# Side-chain swaps in a minibinder against a bacterial SET domain protein

Target, a bacterial SET domain-containing protein: MWIRFRNDREKHAIQKLGFEQYKRDKVESSALLLGKQYRKEIESGVLLDMDVHFVSQEIGYGAFSKEWIPQHFYIGEYGGLVRKNIREYFTPLNNYLMEYPVTDRLGGTFVIDAQEGNNARFINHSDQPNIKFFYAFVDGFYHAIFLTIREIVKGEELAYDYGANYWLLREPPEIIK

Starting binder, 63 residues: SEKFSDEEINEAIQEDIEAVKRLEKEFGKTPEEVKAILRIVLEKRKGRLNDEQIQIYEDVINQ

Predicted starting complex, target first:
Amino acid sequence: MWIRFRNDREKHAIQKLGFEQYKRDKVESSALLLGKQYRKEIESGVLLDMDVHFVSQEIGYGAFSKEWIPQHFYIGEYGGLVRKNIREYFTPLNNYLMEYPVTDRLGGTFVIDAQEGNNARFINHSDQPNIKFFYAFVDGFYHAIFLTIREIVKGEELAYDYGANYWLLREPPEIIK
Amino acid sequence: SEKFSDEEINEAIQEDIEAVKRLEKEFGKTPEEVKAILRIVLEKRKGRLNDEQIQIYEDVINQ
Repeated sequence: MWIRFRNDREKHAIQKLGFEQYKRDKVESSALLLGKQYRKEIESGVLLDMDVHFVSQEIGYGAFSKEWIPQHFYIGEYGGLVRKNIREYFTPLNNYLMEYPVTDRLGGTFVIDAQEGNNARFINHSDQPNIKFFYAFVDGFYHAIFLTIREIVKGEELAYDYGANYWLLREPPEIIK
Repeated sequence: SEKFSDEEINEAIQEDIEAVKRLEKEFGKTPEEVKAILRIVLEKRKGRLNDEQIQIYEDVINQ
């Protein structure tokens, strides 16, 4: 799998939060179904071999297909360090964060920190996406997986709709004041 | 919101403190920056804490 943890104690603590959500029927049925369907790809670390290159100063890097890809194809998952979200106190230079959808018992939130993540971090936003992001749930862990929603031609840029959560992660740190 | 035992809450408190203290090693935060960040975290949690639990944070902040 492409998610990682700082140590076994943190891994088991986060897994426990996932199992608590499962026991309380708070894991979405789509995440359970996708976890069952793509368990092997998730566990083995399937990730599309992407062509990653610089696009522009405004965009940065982008991820491009090397081959024709059919619709409904498993691309891979957003890989990185699953950790507590203390983002308000980090430098705003980390652009490689994705929400990890658990909360602790005090309402603390979590992220997938892809600062040293996999190539899925280079996939850009589009209002005309060719892939879609989903959560899959496997053995107490969430995985942010990408599936194609149409055929993709060789050389086409991979893109998904980041959604509203992207903007929440980019709000000014007014609380620090 | 759901009620949790004192033991479960104390576990989450220690996880907050550890995560904030780690910023010193991982991102070069000073001890004073760590304390300031931990106070901001405490303010977000206060509505779910009793006085004893608040004191656990305060003891670290005021070291």

The site includes target loop residues R6, I86 and D104 through G108, strand residue K84, and helical residues such as R9, E10, R24, Y89 and F90. All structures and outcomes described here are computed, and none has been measured. Each mutant is built on and compared with the template, the best design so far. Swaps always refer to the binder.

## E11L

E11, in helix 1, forms a salt bridge with target R105. Leucine here is predicted to be neutral, and the template stays. L11 only grazes target R9 and A13, so the salt bridge appears dispensable.

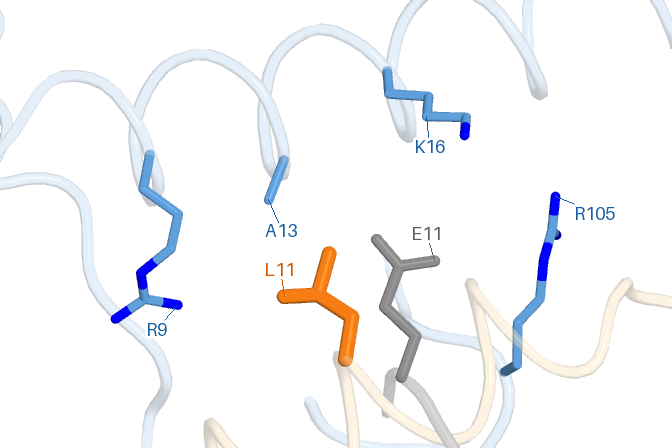
E11L with target R9, A13 and R105, showing the old side chain in gray, the new one in orange and target residues in blue. Dashes in these pictures mark polar contacts in a single prediction; only those that persist from model to model count as bonds in the text.

## A12N

A12, also in helix 1, rests against target L106. The swap is predicted to improve binding greatly, and this mutant becomes the template. N12 keeps the L106 contact, packs against target D104, and hydrogen-bonds to D104 and the backbone of target R105. Its short amide probably satisfies polar groups on this loop that a methyl group cannot.

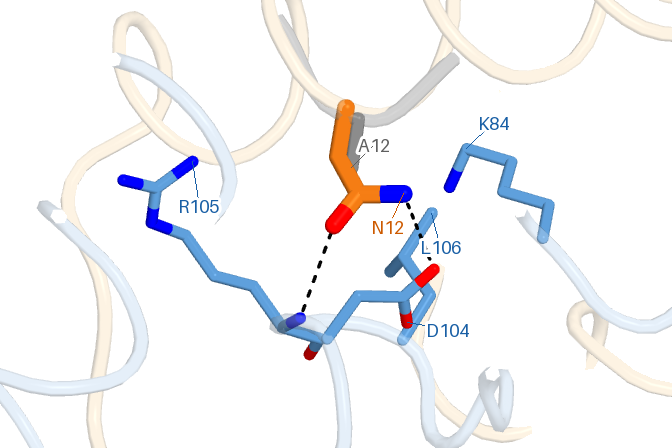
A12N with target D104, R105 and L106.

## R48Y

R48, in the loop after helix 2, packs against target L106 and hydrogen-bonds to its backbone. Tyrosine is predicted to be tolerated, without displacing the template. The ring lies on target L106 and G107, perhaps making up for the lost hydrogen bond.

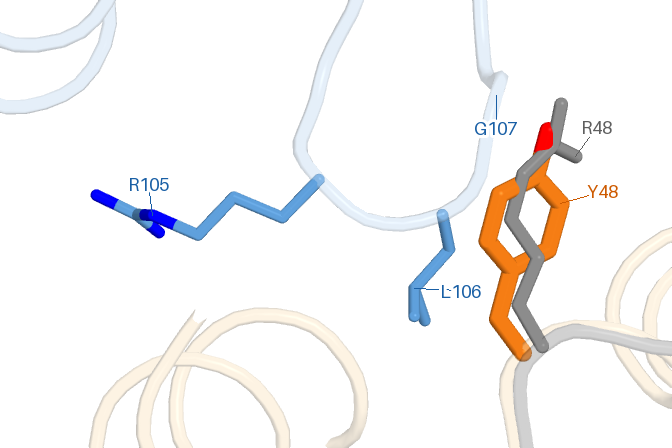
R48Y with target L106 and G107.

## N12K

N12 hydrogen-bonds to target D104 and the R105 backbone. With lysine, the binder is predicted to bind far worse, so asparagine stays. K12 touches only target L106 and forms no salt bridge with D104. Hydrogen-bond geometry seems to matter more here than opposite charge.

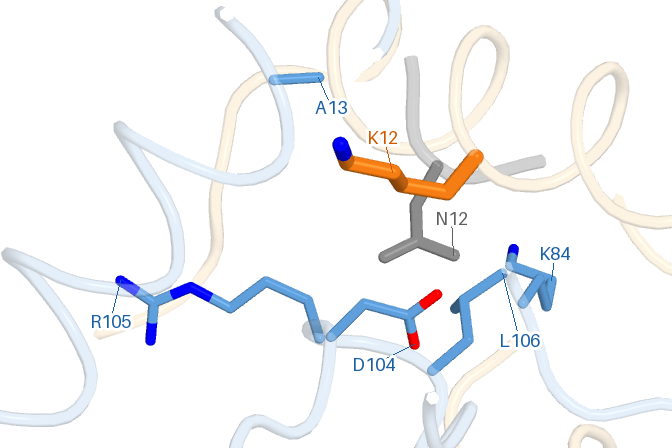
N12K with target D104, R105 and L106.

## R45E

R45, in helix 2, packs against target L106. The charge reversal is predicted to be severely damaging and is discarded. The mutant has no reliable modelled pose, so its contacts cannot be interpreted. Repulsion from nearby target D104 is one possible cause.

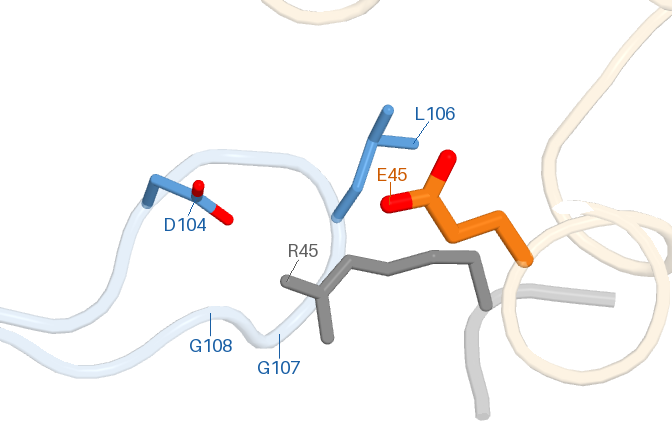
R45E with target D104, L106 and G107.

## E18Q + A19F + I40F

In helix 1, E18 pairs with target R9, while A19 lightly brushes target K84 and I86. In helix 2, I40 contacts target Y89. Together the swaps are predicted to destabilize the complex strongly, and none is kept. Q18 hydrogen-bonds to R9, F19 packs against K84 and I86, and F40 meets target E88 and Y89. These plausible contacts do not explain the loss, and no single swap can be blamed.

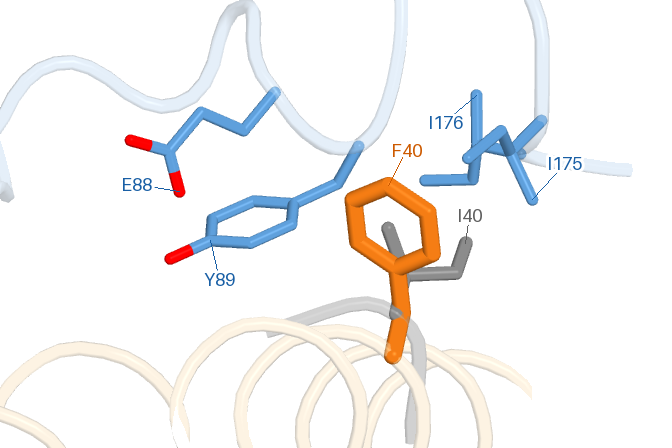
I40F with target E88 and Y89.

## S1Q

The N-terminal S1 has no persistent contact with the target. Glutamine is predicted to be neutral and is not adopted. Q1 likewise stays clear of the interface.

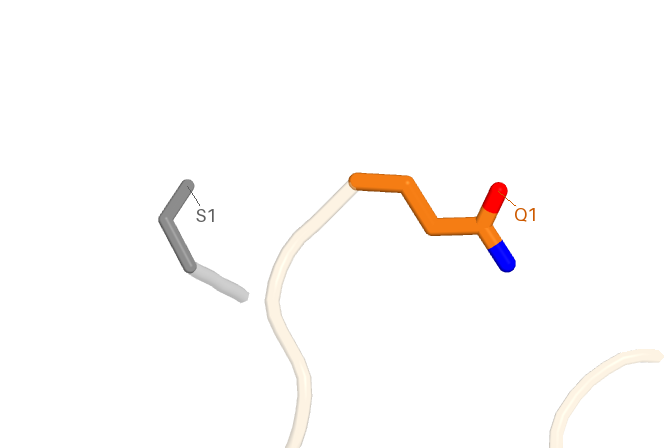
S1Q, with the old binder overlaid on the new pose and no target residue near enough to draw.

## E8L

E8, in helix 1, packs against target R105 and sits near the like-charged target E20. Leucine is predicted to leave binding about the same, so E8 remains. L8 still contacts R105, and removing the charge brings no evident benefit.

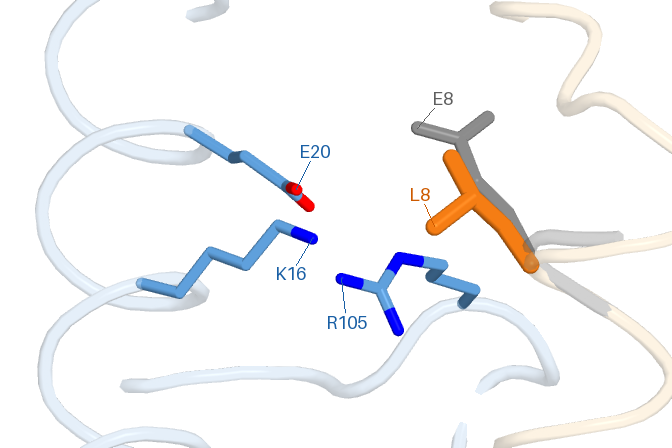
E8L with target E20 and R105.

## E2R

E2, in the N-terminal loop, makes no lasting target contact in this template. Arginine is predicted to be tolerated but is not carried forward. R2 finds no steady partner either, which probably explains the indifference to charge.

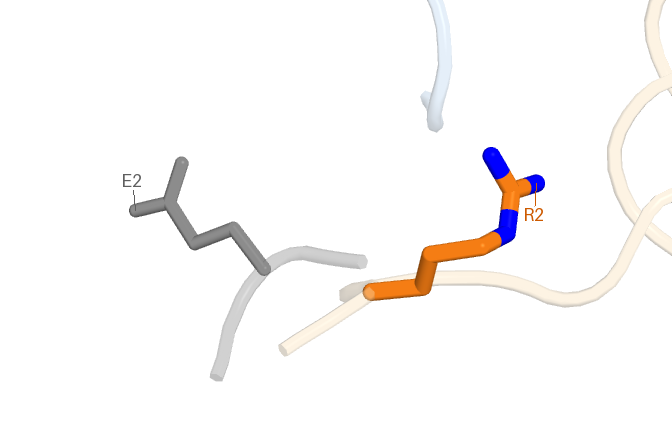
E2R, with the old binder overlaid on the new pose and no target residue within drawing range.

## R22Q

R22, in helix 1, packs against target R6 and forms a salt bridge with target E10, but lies near the positive charges of target R6 and R9. The swap is predicted to be neutral, leaving the template unchanged. Q22 retains only the R6 packing, so the lost attraction and relieved repulsion may roughly cancel.

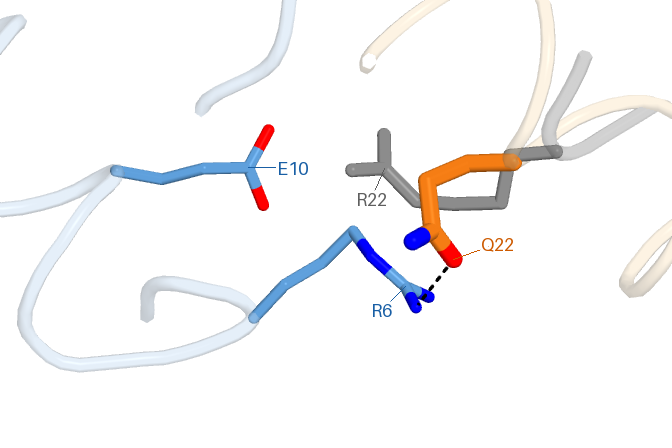
R22Q with target R6 and E10.

## F4L + A19F + L23G

F4, in the N-terminal loop, lies against target R24 and R105. In helix 1, A19 skims target K84 and I86, and L23 contacts target F90. The combination is predicted to be highly deleterious and is dropped. No dependable pose emerges. Glycine may weaken the helix and remove packing, or F19, shared with the earlier triple mutant, may crowd the interface, but neither effect is isolated.

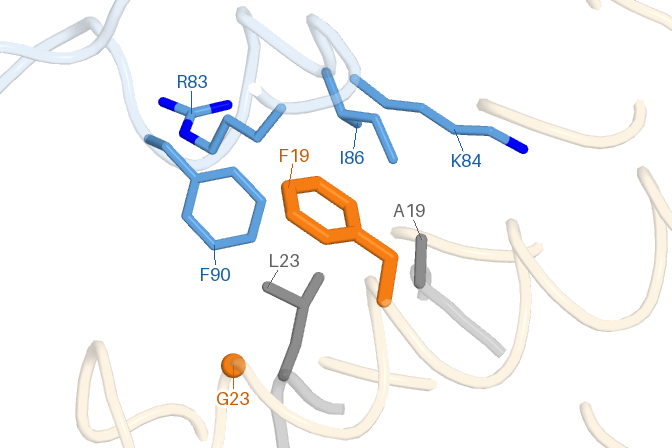
A19F + L23G with target K84, I86 and F90.

## R48Q

R48 contacts target L106 through packing and a backbone hydrogen bond. Glutamine is predicted to bind about equally well, and the template stands. Q48 preserves both interactions, suggesting that they need no positive charge.

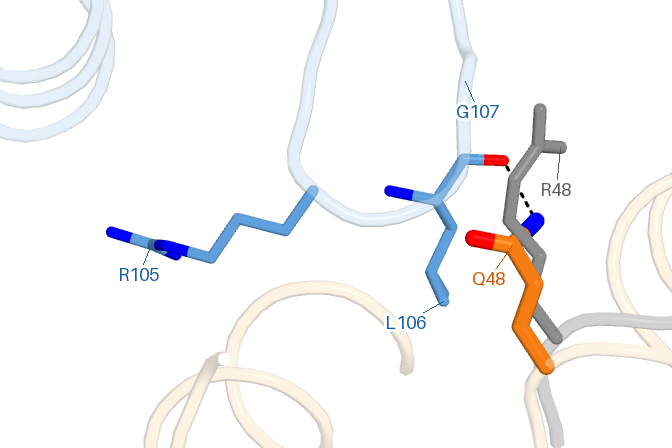
R48Q with target L106 and G107.

## N12W

N12 sits against target D104 and L106 and hydrogen-bonds to their loop. Tryptophan is predicted to impair binding sharply and is rejected. W12 touches target A13, L17, D104, L106 and F110, but the hydrogen bonds vanish and the binder shifts. As with lysine, a larger side chain apparently cannot reproduce the polar fit of asparagine.

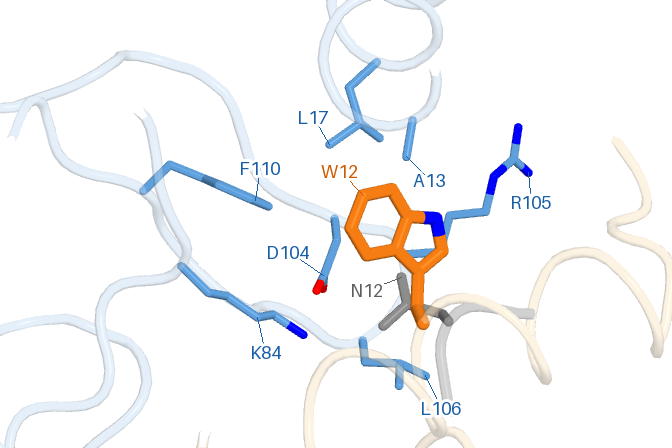
N12W with target A13, L17, D104, L106 and F110.

## F4Y + F27A + K29L

F4 packs against target R24 and R105, and F27, in helix 1, against target F90. K29, in the loop between helices 1 and 2, has no stable target contact. This set is predicted to be advantageous and becomes the template. Y4 keeps its packing and adds a hydrogen bond to R24. A27 just brushes target R87, while binder L29 and E33 now meet F90. The new hydrogen bond, the repacking around F90, or both may account for the gain.

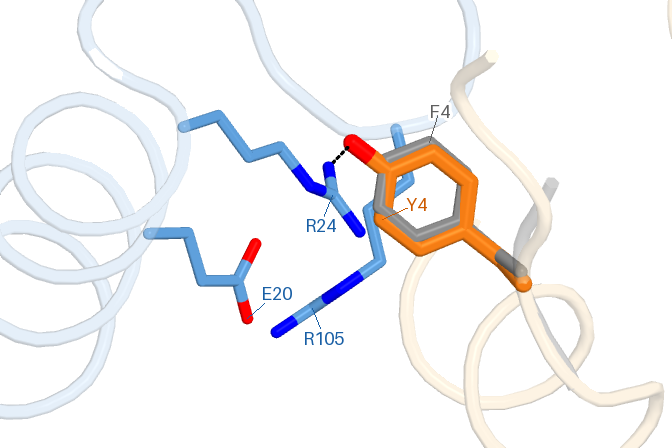
F4Y with target R24 and R105.

## I37V

I37, in helix 2, contacts target F90. Valine is predicted to stabilize the complex and joins the template. V37 still packs against F90, and the salt bridge between binder E18 and target R9, lost in the preceding step, returns. The smaller side chain may let the binder settle more comfortably, although the contacts do not establish this.

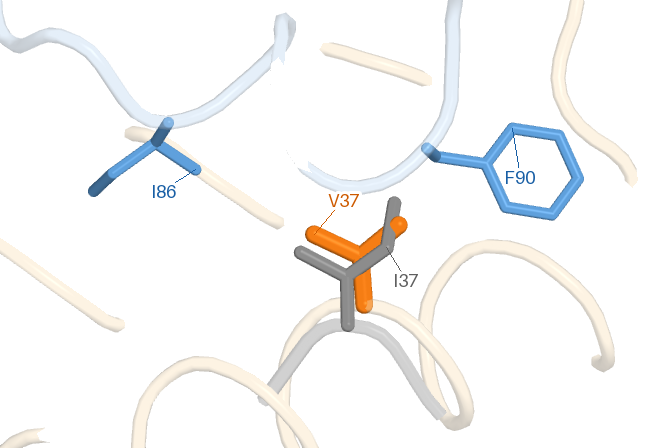
I37V with target I86 and F90.

## R45W

R45 lies against target L106. The tryptophan mutant is predicted to bind worse, so arginine is retained. W45 spreads over target L106, G107 and G108, while binder V41 loses contact with target I86. Taken with R45E, this suggests that a flexible, positive side chain suits the position better than an acid or a bulky ring.

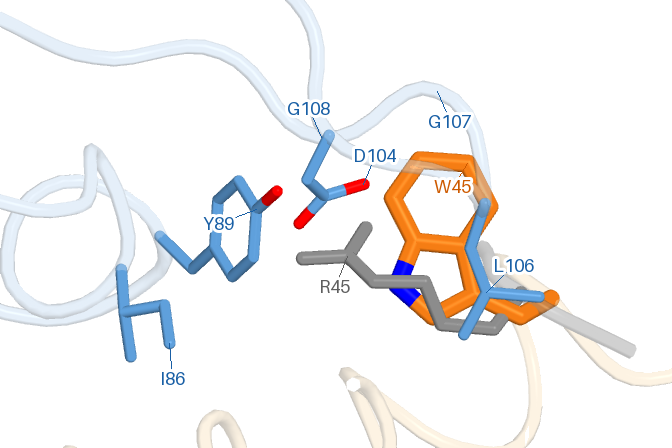
R45W with target I86, L106, G107 and G108.

## R48K

R48 still packs against target L106 and hydrogen-bonds to its backbone. Lysine is predicted to be neutral and is not taken forward. K48 keeps only the packing, the feature shared by every residue tried here, so the hydrogen bond looks optional.

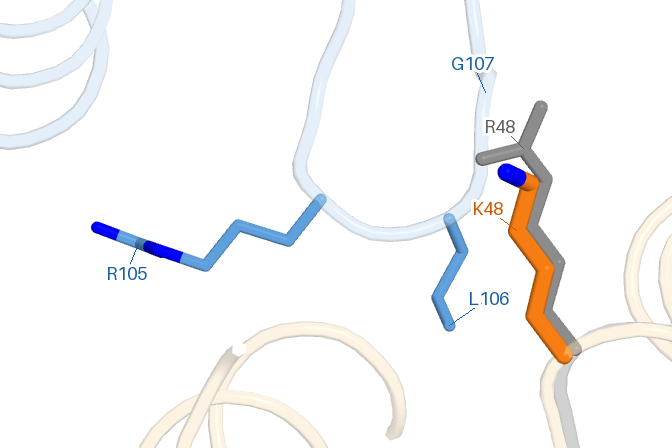
R48K with target L106 and G107.

## E8R

In this template, E8 lies near the negative charge of target E20. Arginine is predicted to impair binding, and E8 stays. R8 packs against target R105 but brings positive charge close to both it and target K16. The hydrogen bond from binder N12 to target D104 also disappears, as does that from binder R48 to the L106 backbone. Since leucine is tolerated earlier, added repulsion is a likelier cause than loss of the acid.

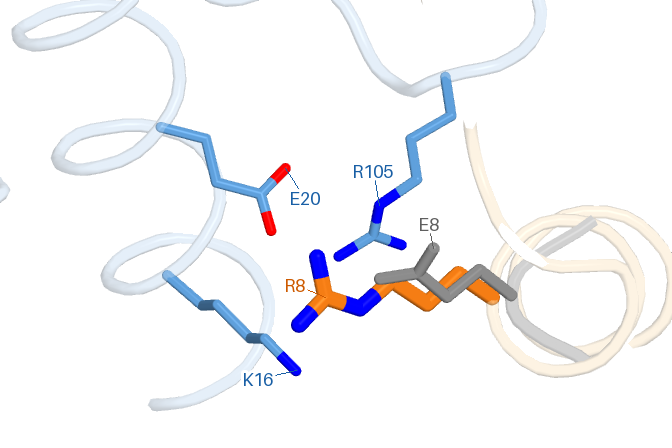
E8R with target K16, E20 and R105.

## Final design

The best design carries F4Y + A12N + F27A + K29L + I37V. It has a confidently modelled interface and is predicted to bind far better than the starting binder.

Final sequence: SEKYSDEEINENIQEDIEAVKRLEKEAGLTPEEVKAVLRIVLEKRKGRLNDEQIQIYEDVINQ

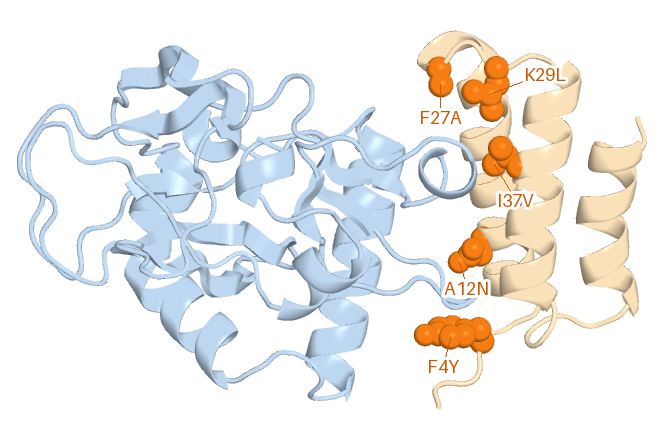
The final complex, with the target in pale blue, the binder in pale orange and side chains that differ from the start as orange spheres.

## What the predictions favor

At the target's D104 to L106 loop, the predictions favor a compact hydrogen-bonding residue, asparagine, at binder position 12. Binder I9, R45, R48 and L49 pack around target L106. Arginine is preferred at 45, whereas 48 accepts varied side chains that maintain packing.

Target I86, Y89 and F90 are covered by mostly aliphatic binder residues, including V20, L29, V37, I40 and V41, with valine favored over isoleucine at 37. Binder Y4 hydrogen-bonds to target R24, though its benefit is predicted only alongside A27 and L29. Binder acids D16, E18 and E26 pair with target K84, R9 and R6, respectively. Positions 1, 2, 11 and 22 tolerate the swaps tried.

The predictions argue against lysine or tryptophan at 12, glutamate or tryptophan at 45, arginine at 8, and both combinations containing A19F. Touching more of the target does not by itself improve predicted binding.